# An antibody Fv against a fungal acyl-CoA-binding protein

This site on the acyl-CoA-binding protein from Mycenaceae posed a mixed chemical problem. Its helices presented aliphatic and aromatic side chains interspersed with lysines, while a neighbouring loop offered an arginine and exposed backbone. A binder had to cover nonpolar surface while accommodating charges and hydrogen-bonding groups.

Target sequence: MAKEKFEAATEIAKNLPRHASLKRSGDDALYLYGYYMQATAGDNNTPRPGASLKAKWDAWNSAKGTPKEKACTMYVERVVKILTAAGDPESKRYLAQIEAAK

Starting Fv: VH: QVQLQQSGAELARPGASVKLSCKASGYTFTSYYMSWVKQRTGQGLEWIGENDIKDGEIYHNEKFRGKATLTADKSSSTAYVQLSSLTSEDSAVYFCARHRDEGGIEYWGQGTLVTVSA VL: DVLMTQTPLSLPVSLGDQASISCRSSQSDPFDFFYKSLEWYLQKPGQSPKLLIYKASDRASGVPDRFSGSGSGTDFTLKISRVEAEDLGVYYCFQASTKGNTFGGGTKLEIK

A model of the two together, with the target as the first chain:
């Protein structure tokens, strides 16, 4: 359930519909990155990086301690939020795909 | 209002060292990294490294490890790059630059020309 | 070592033309589809570089919307929809990765 929805949401997030891409904020991008990394690699135990990678590192680090299953749920919920805010027919179709994933 | 004022041109001989400065104003100096970038005449940009001013952690381009030493003086809001064992390949303009909060090198100094000649 | 290859090296245009500049990386960030550490800079003659685009597609403050960035993985593109005289200069891409930070070799945008 959570794993299948997570995989579906990941594929959709890689190629967001145009309207959803325009609605996605910079905070959404970092949130998705952070919980994607937490869900797939677990806690961030890497050294603090240079300036260009710091925002991504901080986003992953802020998810530290979240169980992998919960990280999947948080990721999926944010993708759903982005698609819902876009509201166009393509985004609604992708919402249905996520909901139907098993 | 963010400003990065770099020291004046340097003329040096092979084998010598020079220390270039970059005085920051208009922001909290310790809240940001300071980057250094090299540009030889008529050529492209090379990233040298950056200094996390708060704790002094240095991130180097491995090409410049041993060549460029990055330091800072928090009390004067000044970052430094020292270039050692100079050769003609070190003749270039050197920029200091500061990153923005969300990535990207937004603020650049005017550059310091270093000329190495016998 | 990350290598950044820009094409073309020189791009002659007429004012008002669309321009397209390509940047290719020898390595990809396997997790770049959310947050891409890829930037574009313009250096006008006699000036310091200026940030145009960060996160591959986001315009820096004050950058006109005729500039747009796109791409993912190893392939990135900067487009200028209508070139103006103030856009002339050398364009550099820049990628940050855990294997290092690297500028591309530059693309000179110049009048035919």
């Amino acid at each position: 359930m959570a794993k299948e929805k997570f995989e579906a949401a990941t594929e959709i997030a890689k190629n967001l519909p145009r309207h959803a891409s325009l609605k996605r904020s910079g905070d959404d991008a970092l949130y998705l990155y952070g919980y994607y990394m937490q869900a797939t690699a677990g806690d961030n135990n890497t050294p603090r990086p240079g300036a260009s990678l710091k925002a991504k590192w901080d986003a992953w680090n802020s998810a530290k301690g979240t169980p992998k299953e919960k990280a999947c749920t948080m990721y999926v919920e944010r993708v759903v939020k982005i698609l819902t805010a876009a509201g166009d027919p393509e985004s609604k179709r992708y919402l249905a795909q996520i909901e139907a994933a098993k | 209002q963010v400003q990065l004022q770099q020291s004046g041109a340097e003329l040096a001989r092979p084998g010598a060292s020079v220390k270039l400065s970059c005085k920051a104003s208009g922001y909290t100096f310790t809240s940001y990294y300071m980057s250094w970038v090299k540009q030889r005449t008529g050529q492209g940009l090379e990233w040298i490294g950056e200094n996390d001013i708060k704790d002094g952690e240095i991130y180097h381009n491995e090409k410049f490890r041993g060549k460029a030493t990055l330091t800072a003086d928090k009390s004067s809001s000044t970052a430094y790059v020292q270039l050692s064992s100079l050769t003609s390949e070190d003749s270039a303009v050197y920029f200091c630059a500061r990153h923005r909060d969300e990535g990207g090198i937004e603020y650049w100094g005017q550059g310091t020309l270093v000329t190495v000649s016998a | 070592d990350v290598l950044m290859t820009q094409t073309p090296l020189s791009l002659p245009v007429s004012l008002g033309d669309q321009a397209s500049i390509s940047c290719r990386s020898s390595q990809s960030d396997p997790f770049d589809f959310f947050y891409k550490s890829l930037e574009w800079y313009l250096q006008k003659p006699g000036q310091s570089p200026k940030l145009l685009i960060y996160k591959a597609s986001d315009r820096a403050s004050g950058v006109p919307d005729r500039f747009s960035g796109s791409g993912s993985g190893t392939d990135f593109t900067l487009k200028i929809s209508r070139v103006e005289a103030e856009d002339l200069g050398v364009y550099y891409c820049f990628q940050a990765s855990t294997k290092g930070n690297t500028f591309g070799g530059g693309t000179k945008l110049e009048i035919k």

Nothing was measured here; both the structures and the outcomes were computed predictions. Numbering runs sequentially along each chain rather than following an antibody scheme, and binder residues are marked VH or VL.

## VL CDR3 and the surface around the target loop

Adding VL A96→S to the starting Fv was predicted to make binding weaker. This CDR3 alanine had rested against target S52 and L53. Serine exchanged that packing for a hydrogen bond to S52, and VL F31 lost contact with target Y33. The new bond probably did not repay the lost packing, and alanine was kept.

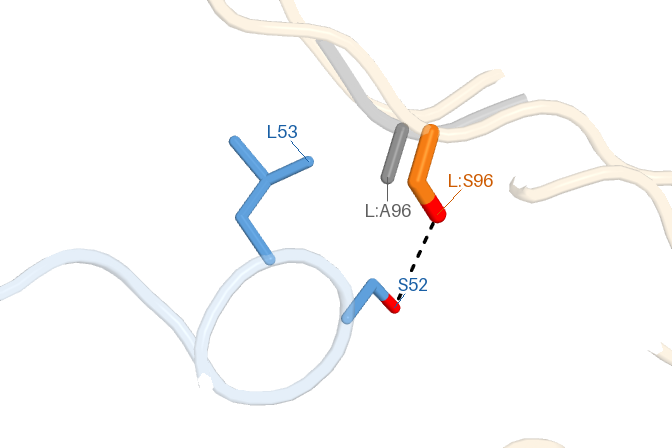
VL A96→S, with the old side chain in gray, the new one in orange, and target S52 and L53 in blue. Each close-up shows one of several predicted models, with close polar atoms joined by dashes; the description keeps to bonds found in a majority of the models.

VH Y59→R was flagged as probably far looser in predicted binding than the running best. The CDR2 tyrosine had lain against target P49 and G50 and hydrogen-bonded to the backbone of R48 and P49. The arginine design could not be placed reliably. Losing the ring and bringing positive charge near target R48 may both have hurt.

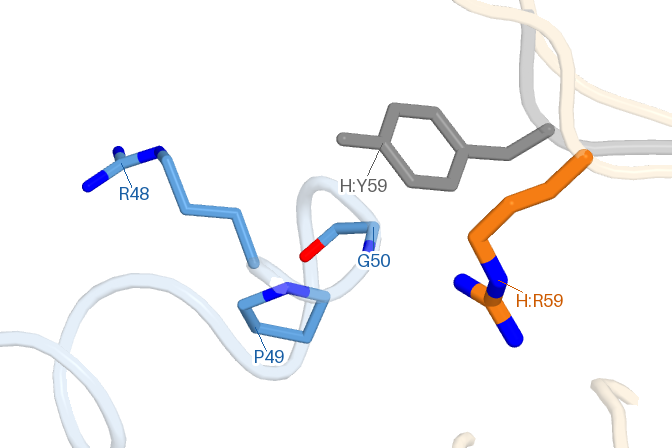
VH Y59→R beside target R48, P49 and G50.

When VL Y35→R was applied, modelled binding weakened sharply. This CDR1 tyrosine had packed against target L30 and K56, with its backbone hydrogen-bonded to K56. No dependable arrangement emerged for arginine, whose charge was plausibly a poor match for a patch formed by leucine and lysine.

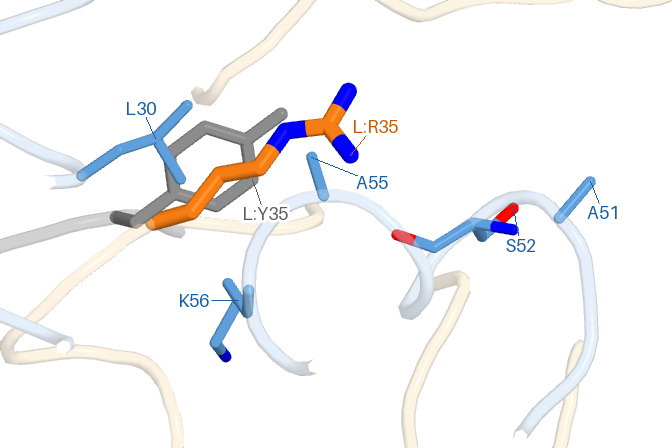
VL Y35→R overlaid on the earlier design's pose, near target L30, A55 and K56.

Relative to the running best, VH Y33→H made the predicted interaction stronger. The CDR1 tyrosine had contacted target G50, A51 and K54 and hydrogen-bonded to R48 and the P49 backbone. Histidine kept the G50 and A51 packing and bonded to the A51 backbone, while VL Y35 lost its backbone bond to target K56. The smaller ring may have fitted the loop better despite its shorter reach. It was carried forward.

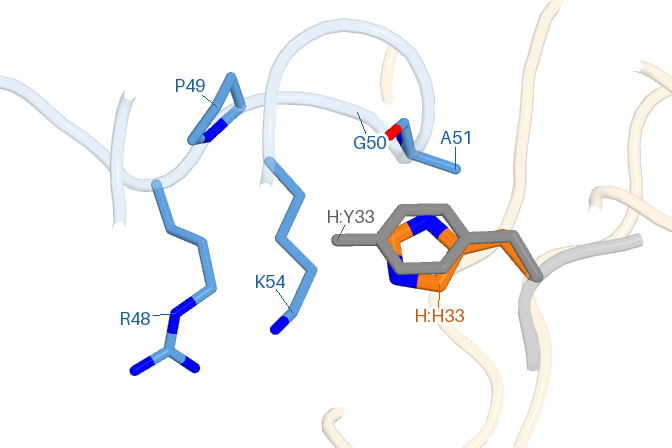
VH Y33→H with target R48, P49, G50, A51 and K54.

Adding VL Y35→E, S37→T and T98→I together was expected to make binding much weaker. VL Y35 had covered target L30, A55 and K56, whereas VL S37 only grazed target S52, L53 and K56, and VL T98 grazed L53. The new geometry was uncertain. Putting a carboxylate on a largely nonpolar patch was a plausible cause, although no replacement was tested alone.

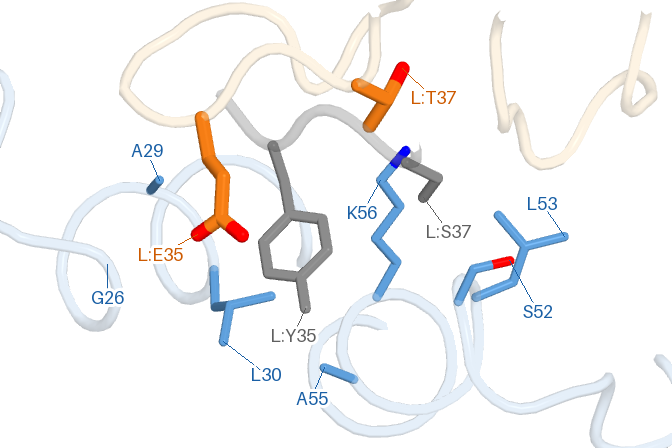
VL Y35→E and S37→T near target L30, S52, L53 and K56.

VH R100→W was flagged as likely to bind far more loosely than the running best in the model. This CDR3 arginine had only brushed target A51, and the tryptophan design had no trustworthy placement. So slight a contact did not explain the loss.

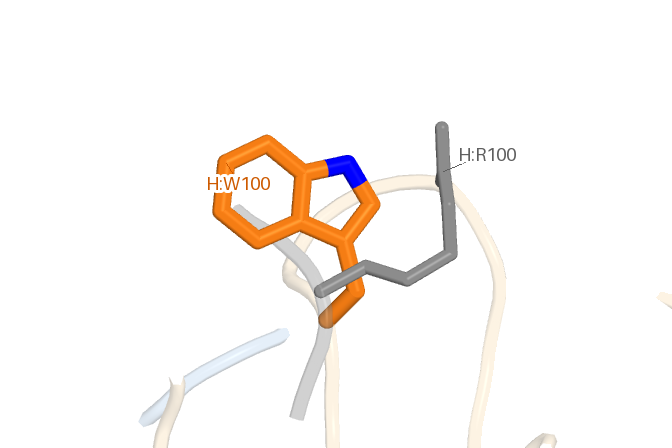
VH R100→W, with no target residue close enough to be drawn.

## The VL loops and the helical face

When VL F31→G was applied, predicted binding strengthened. The CDR1 phenylalanine had packed against target Y33, Y36 and M37; glycine only skimmed the tyrosines. Around it, VL P30 settled onto target M37 and VL Y35 recovered its backbone bond to target K56. Meanwhile VL D29 lost its salt bridge to that lysine, and VL K36 approached the like-charged target R24. Glycine permits unusual backbone angles and may have let the loop seat better. It joined the running best.

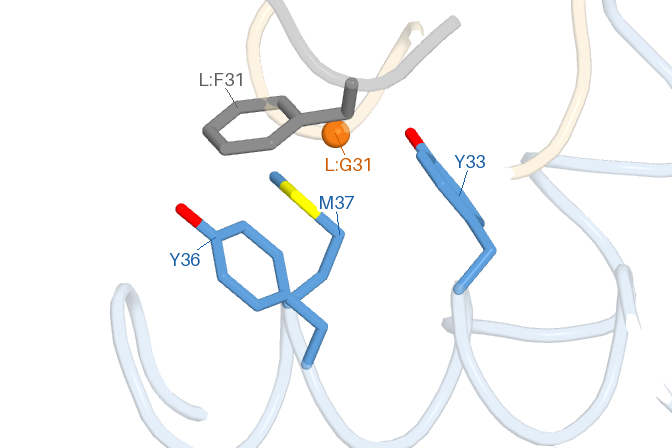
VL F31→G beside target Y33, Y36 and M37.

Relative to the running best, VL S37→R, S97→W and T98→P made the computed interaction much weaker. VL S37 had hydrogen-bonded to the target S52 backbone; arginine instead lay against target L53 and K56, bringing positive charges together. Tryptophan remained marginal to L53, while proline packed against it. The salt bridge to target K56 shifted from VL D32 to VL D29. Repulsion may have contributed, but the replacements' effects could not be separated.

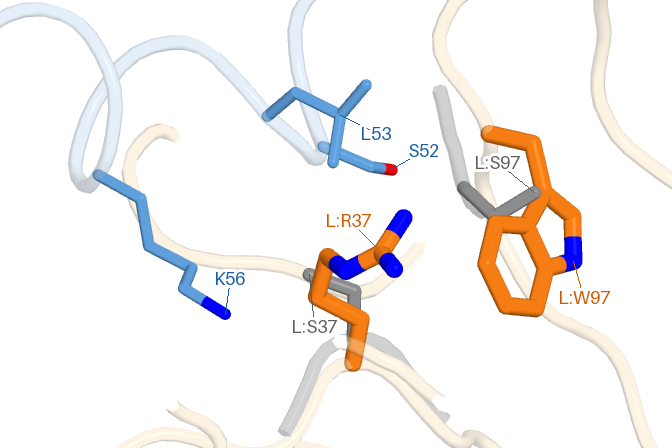
VL S37→R and S97→W with target S52, L53 and K56.

Adding VL F34→K was predicted to weaken binding greatly. The CDR1 phenylalanine had nestled among target A13, L32, Y33, Y36 and Y75, whereas lysine packed only against target L16. VL P30, F33 and Y35 also lost contacts, although VL D29 regained its salt bridge to target K56. Burying a charge is costly, which probably kept lysine out of this hydrophobic pocket.

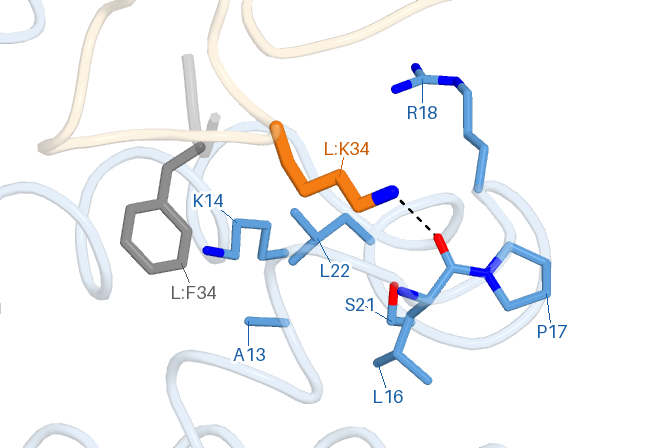
VL F34→K near target A13, K14, L16 and P17.

The combination of VL G31→Q, F34→M and Y35→N was flagged as probably much looser in modelled binding than the running best. Unlike glycine, glutamine packed against target Y36 and Y75 and hydrogen-bonded to Y75. Methionine, however, left the phenylalanine's pocket for target R24 and A29. Asparagine still touched target K56 but lost the backbone bond and the L30 contact. VL F33 also shifted from target T10 and Y36 to A13. The gains apparently could not offset the disrupted hydrophobic packing.

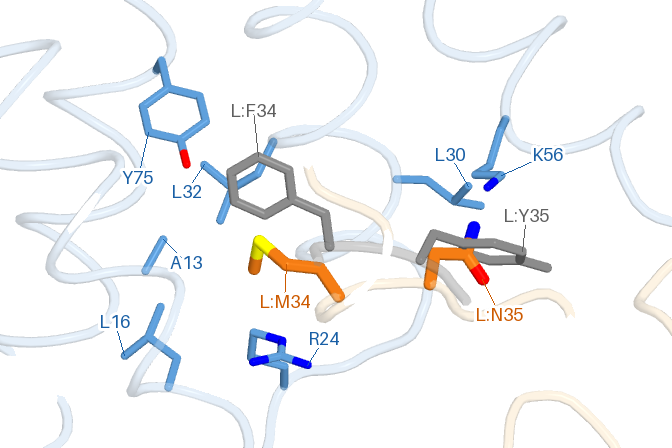
VL F34→M and Y35→N among target R24, L30, L32, K56 and Y75.

## The VH loops and the tip of VL CDR1

When VH E50→M was applied, the predicted hold on the target weakened greatly. The CDR2 glutamate had touched target G50 and hydrogen-bonded to the A51 backbone. The methionine design gave no reliable geometry. Its thioether is a much poorer acceptor than a carboxylate, so loss of that bond was a reasonable explanation.

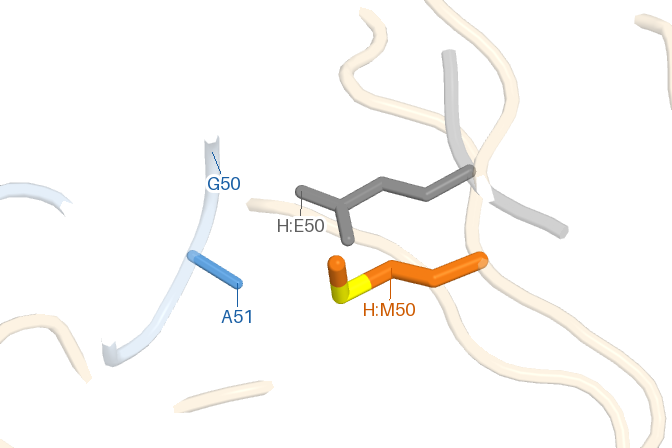
VH E50→M beside target G50 and A51.

Relative to the running best, VL F33→L, F34→Y and S37→Y made the expected interaction far weaker. VL F33 had covered target T10, K14 and Y36, VL F34 had filled the hydrophobic pocket, and VL S37 had bonded to the target S52 backbone. The new contacts could not be established. Reduced packing, a buried hydroxyl or crowding at the serine's position could each have contributed.

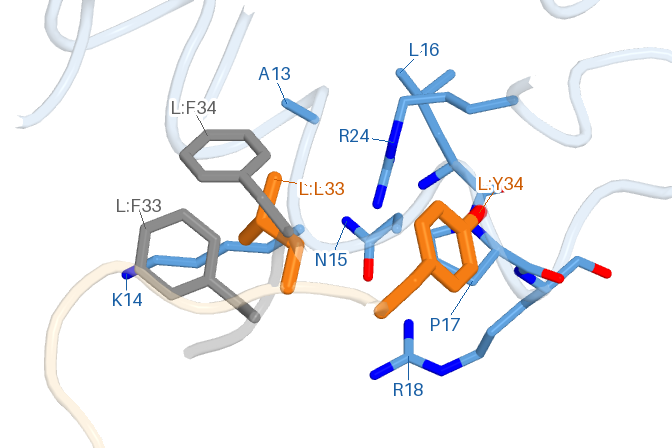
VL F34→Y and F33→L overlaid on the earlier design's pose, near target A13, K14, L16 and R24.

Adding VH D101→R with VL F34→L and Y35→V was predicted to make binding tighter. Leucine stayed against target L32, Y33 and Y36, giving up A13 and Y75. Valine kept the tyrosine's contacts with target L30 and K56, including the backbone bond, and added A29 and Y33. In VH CDR3, the aspartate had grazed target A51, and arginine found no lasting partner. VL K36 also no longer sat near target R24. Compact nonpolar side chains seemed to suit the helices, though no single replacement could be credited. All three were carried forward.

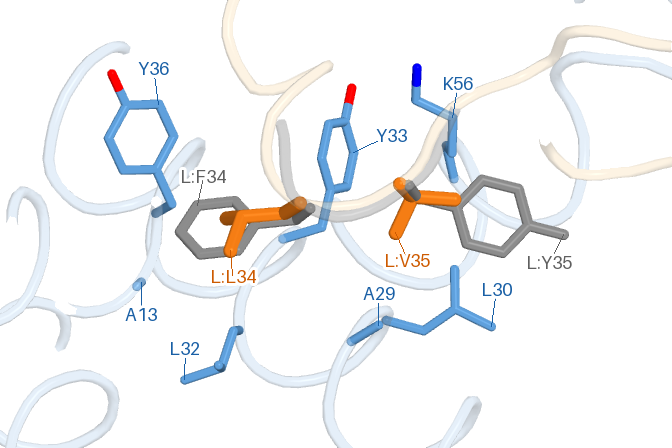
VL F34→L and Y35→V against target A29, L30, L32, Y33, Y36 and K56.

VL F33→N was flagged as probably far looser in computed binding than the running best. The ring had spanned target T10, A13, K14 and Y36, and the asparagine design could not be positioned with confidence. A short polar amide was unlikely to cover the same nonpolar surface.

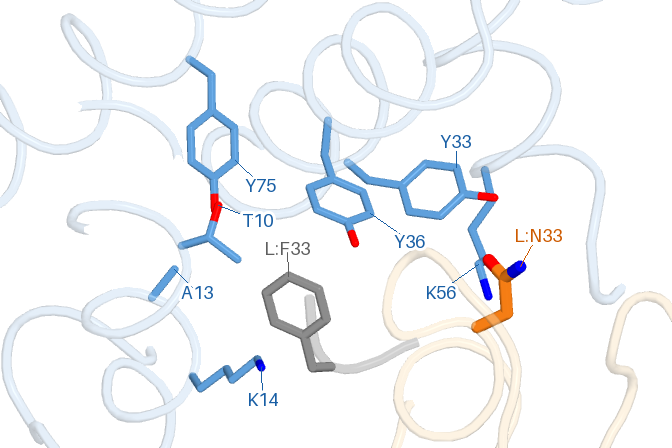
VL F33→N overlaid on the earlier design's pose, near target T10, A13, K14 and Y36.

## The rim of the interface

When VL P30→S was applied, binding was expected to weaken substantially. The CDR1 proline had leaned on target M37, while the serine's placement was unresolved. Proline both supplies nonpolar surface and restricts the backbone, and either role may have mattered beside the flexible VL G31.

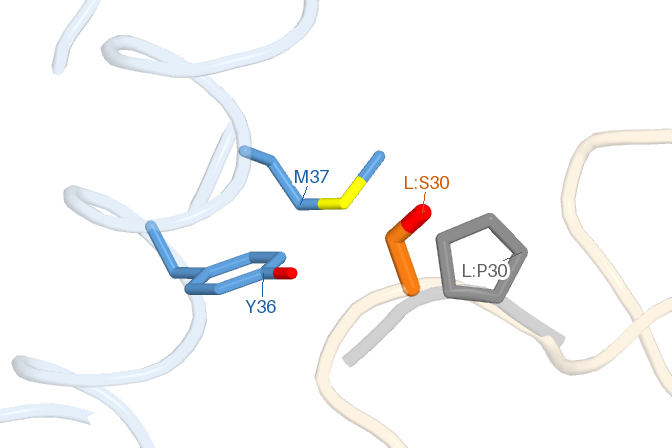
VL P30→S with target Y36 and M37.

Relative to the running best, VL E39→I made the modelled interaction far weaker. The glutamate, at the end of CDR1, had scarcely reached target S52, and no convincing complex emerged with isoleucine. Direct target contacts did not account for the result.

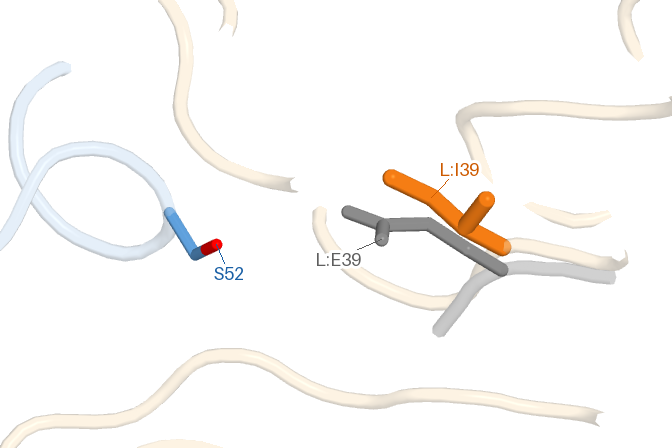
VL E39→I overlaid on the earlier design's pose, beside target S52.

Adding VH E57→K was predicted to make binding much weaker. The CDR2 glutamate had made no consistent target contact, while lysine just reached target R48. VH H33 and D52 gained interactions with target K54, but VL S37 lost its bond to the target S52 backbone. Reversing a charge near the arginine may have made this acidic loop less complementary to the target.

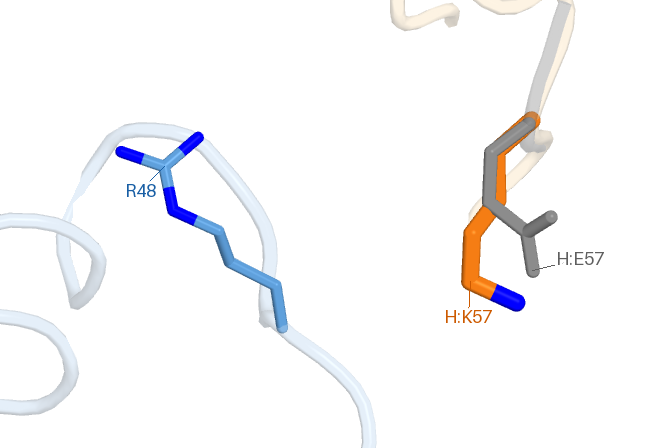
VH E57→K near target R48.

## The whole interface

The best design overall carried VH Y33→H and D101→R with VL F31→G, F34→L and Y35→V. It was predicted to bind far better than the starting Fv, and its interface was modelled with confidence.

Its sequence: VH: QVQLQQSGAELARPGASVKLSCKASGYTFTSYHMSWVKQRTGQGLEWIGENDIKDGEIYHNEKFRGKATLTADKSSSTAYVQLSSLTSEDSAVYFCARHRREGGIEYWGQGTLVTVSA VL: DVLMTQTPLSLPVSLGDQASISCRSSQSDPGDFLVKSLEWYLQKPGQSPKLLIYKASDRASGVPDRFSGSGSGTDFTLKISRVEAEDLGVYYCFQASTKGNTFGGGTKLEIK

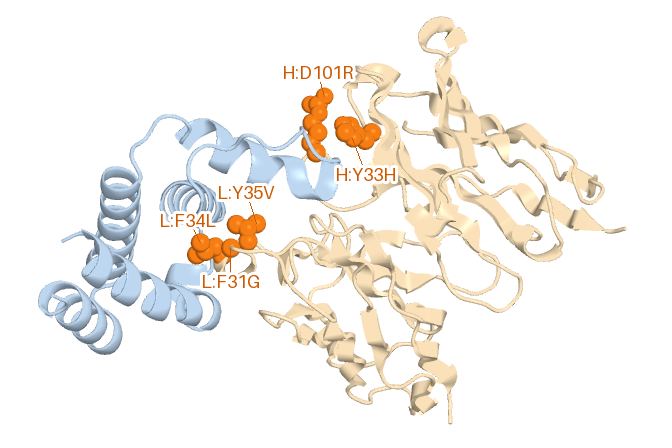
The final complex, with the target in pale blue, the binder in pale orange and side chains that differ from the start as orange spheres.

On the helical face, the predictions favored a nonpolar VL CDR1. VL F33 spread its ring over target T10, A13, K14 and Y36, VL L34 sat against target L32, Y33 and Y36, and VL V35 covered target A29, L30, Y33 and K56. Aliphatic side chains served well at those last two positions, and VL P30 followed by glycine suited the approach to target M37. Nearby, acidic VL D32 paired with target K56, while the small VL S37 and A96 met the target S52 backbone and L53, respectively.

At the target loop, the predictions favored hydrogen-bonding rings and acids. VH Y59 and E50 engaged exposed backbone, VH H33 and H99 lay against target A51, and VH D52 and D55 formed salt bridges with target R48, although VH H99, D52 and D55 were never varied.

The predictions disfavored new positive charge near target R48 or K56, and charged or small polar side chains at VL positions 33 to 35. Sparse contact did not make a position free to change, since the replacements tried at VH E57, VH R100 and VL E39 each brought a large predicted loss.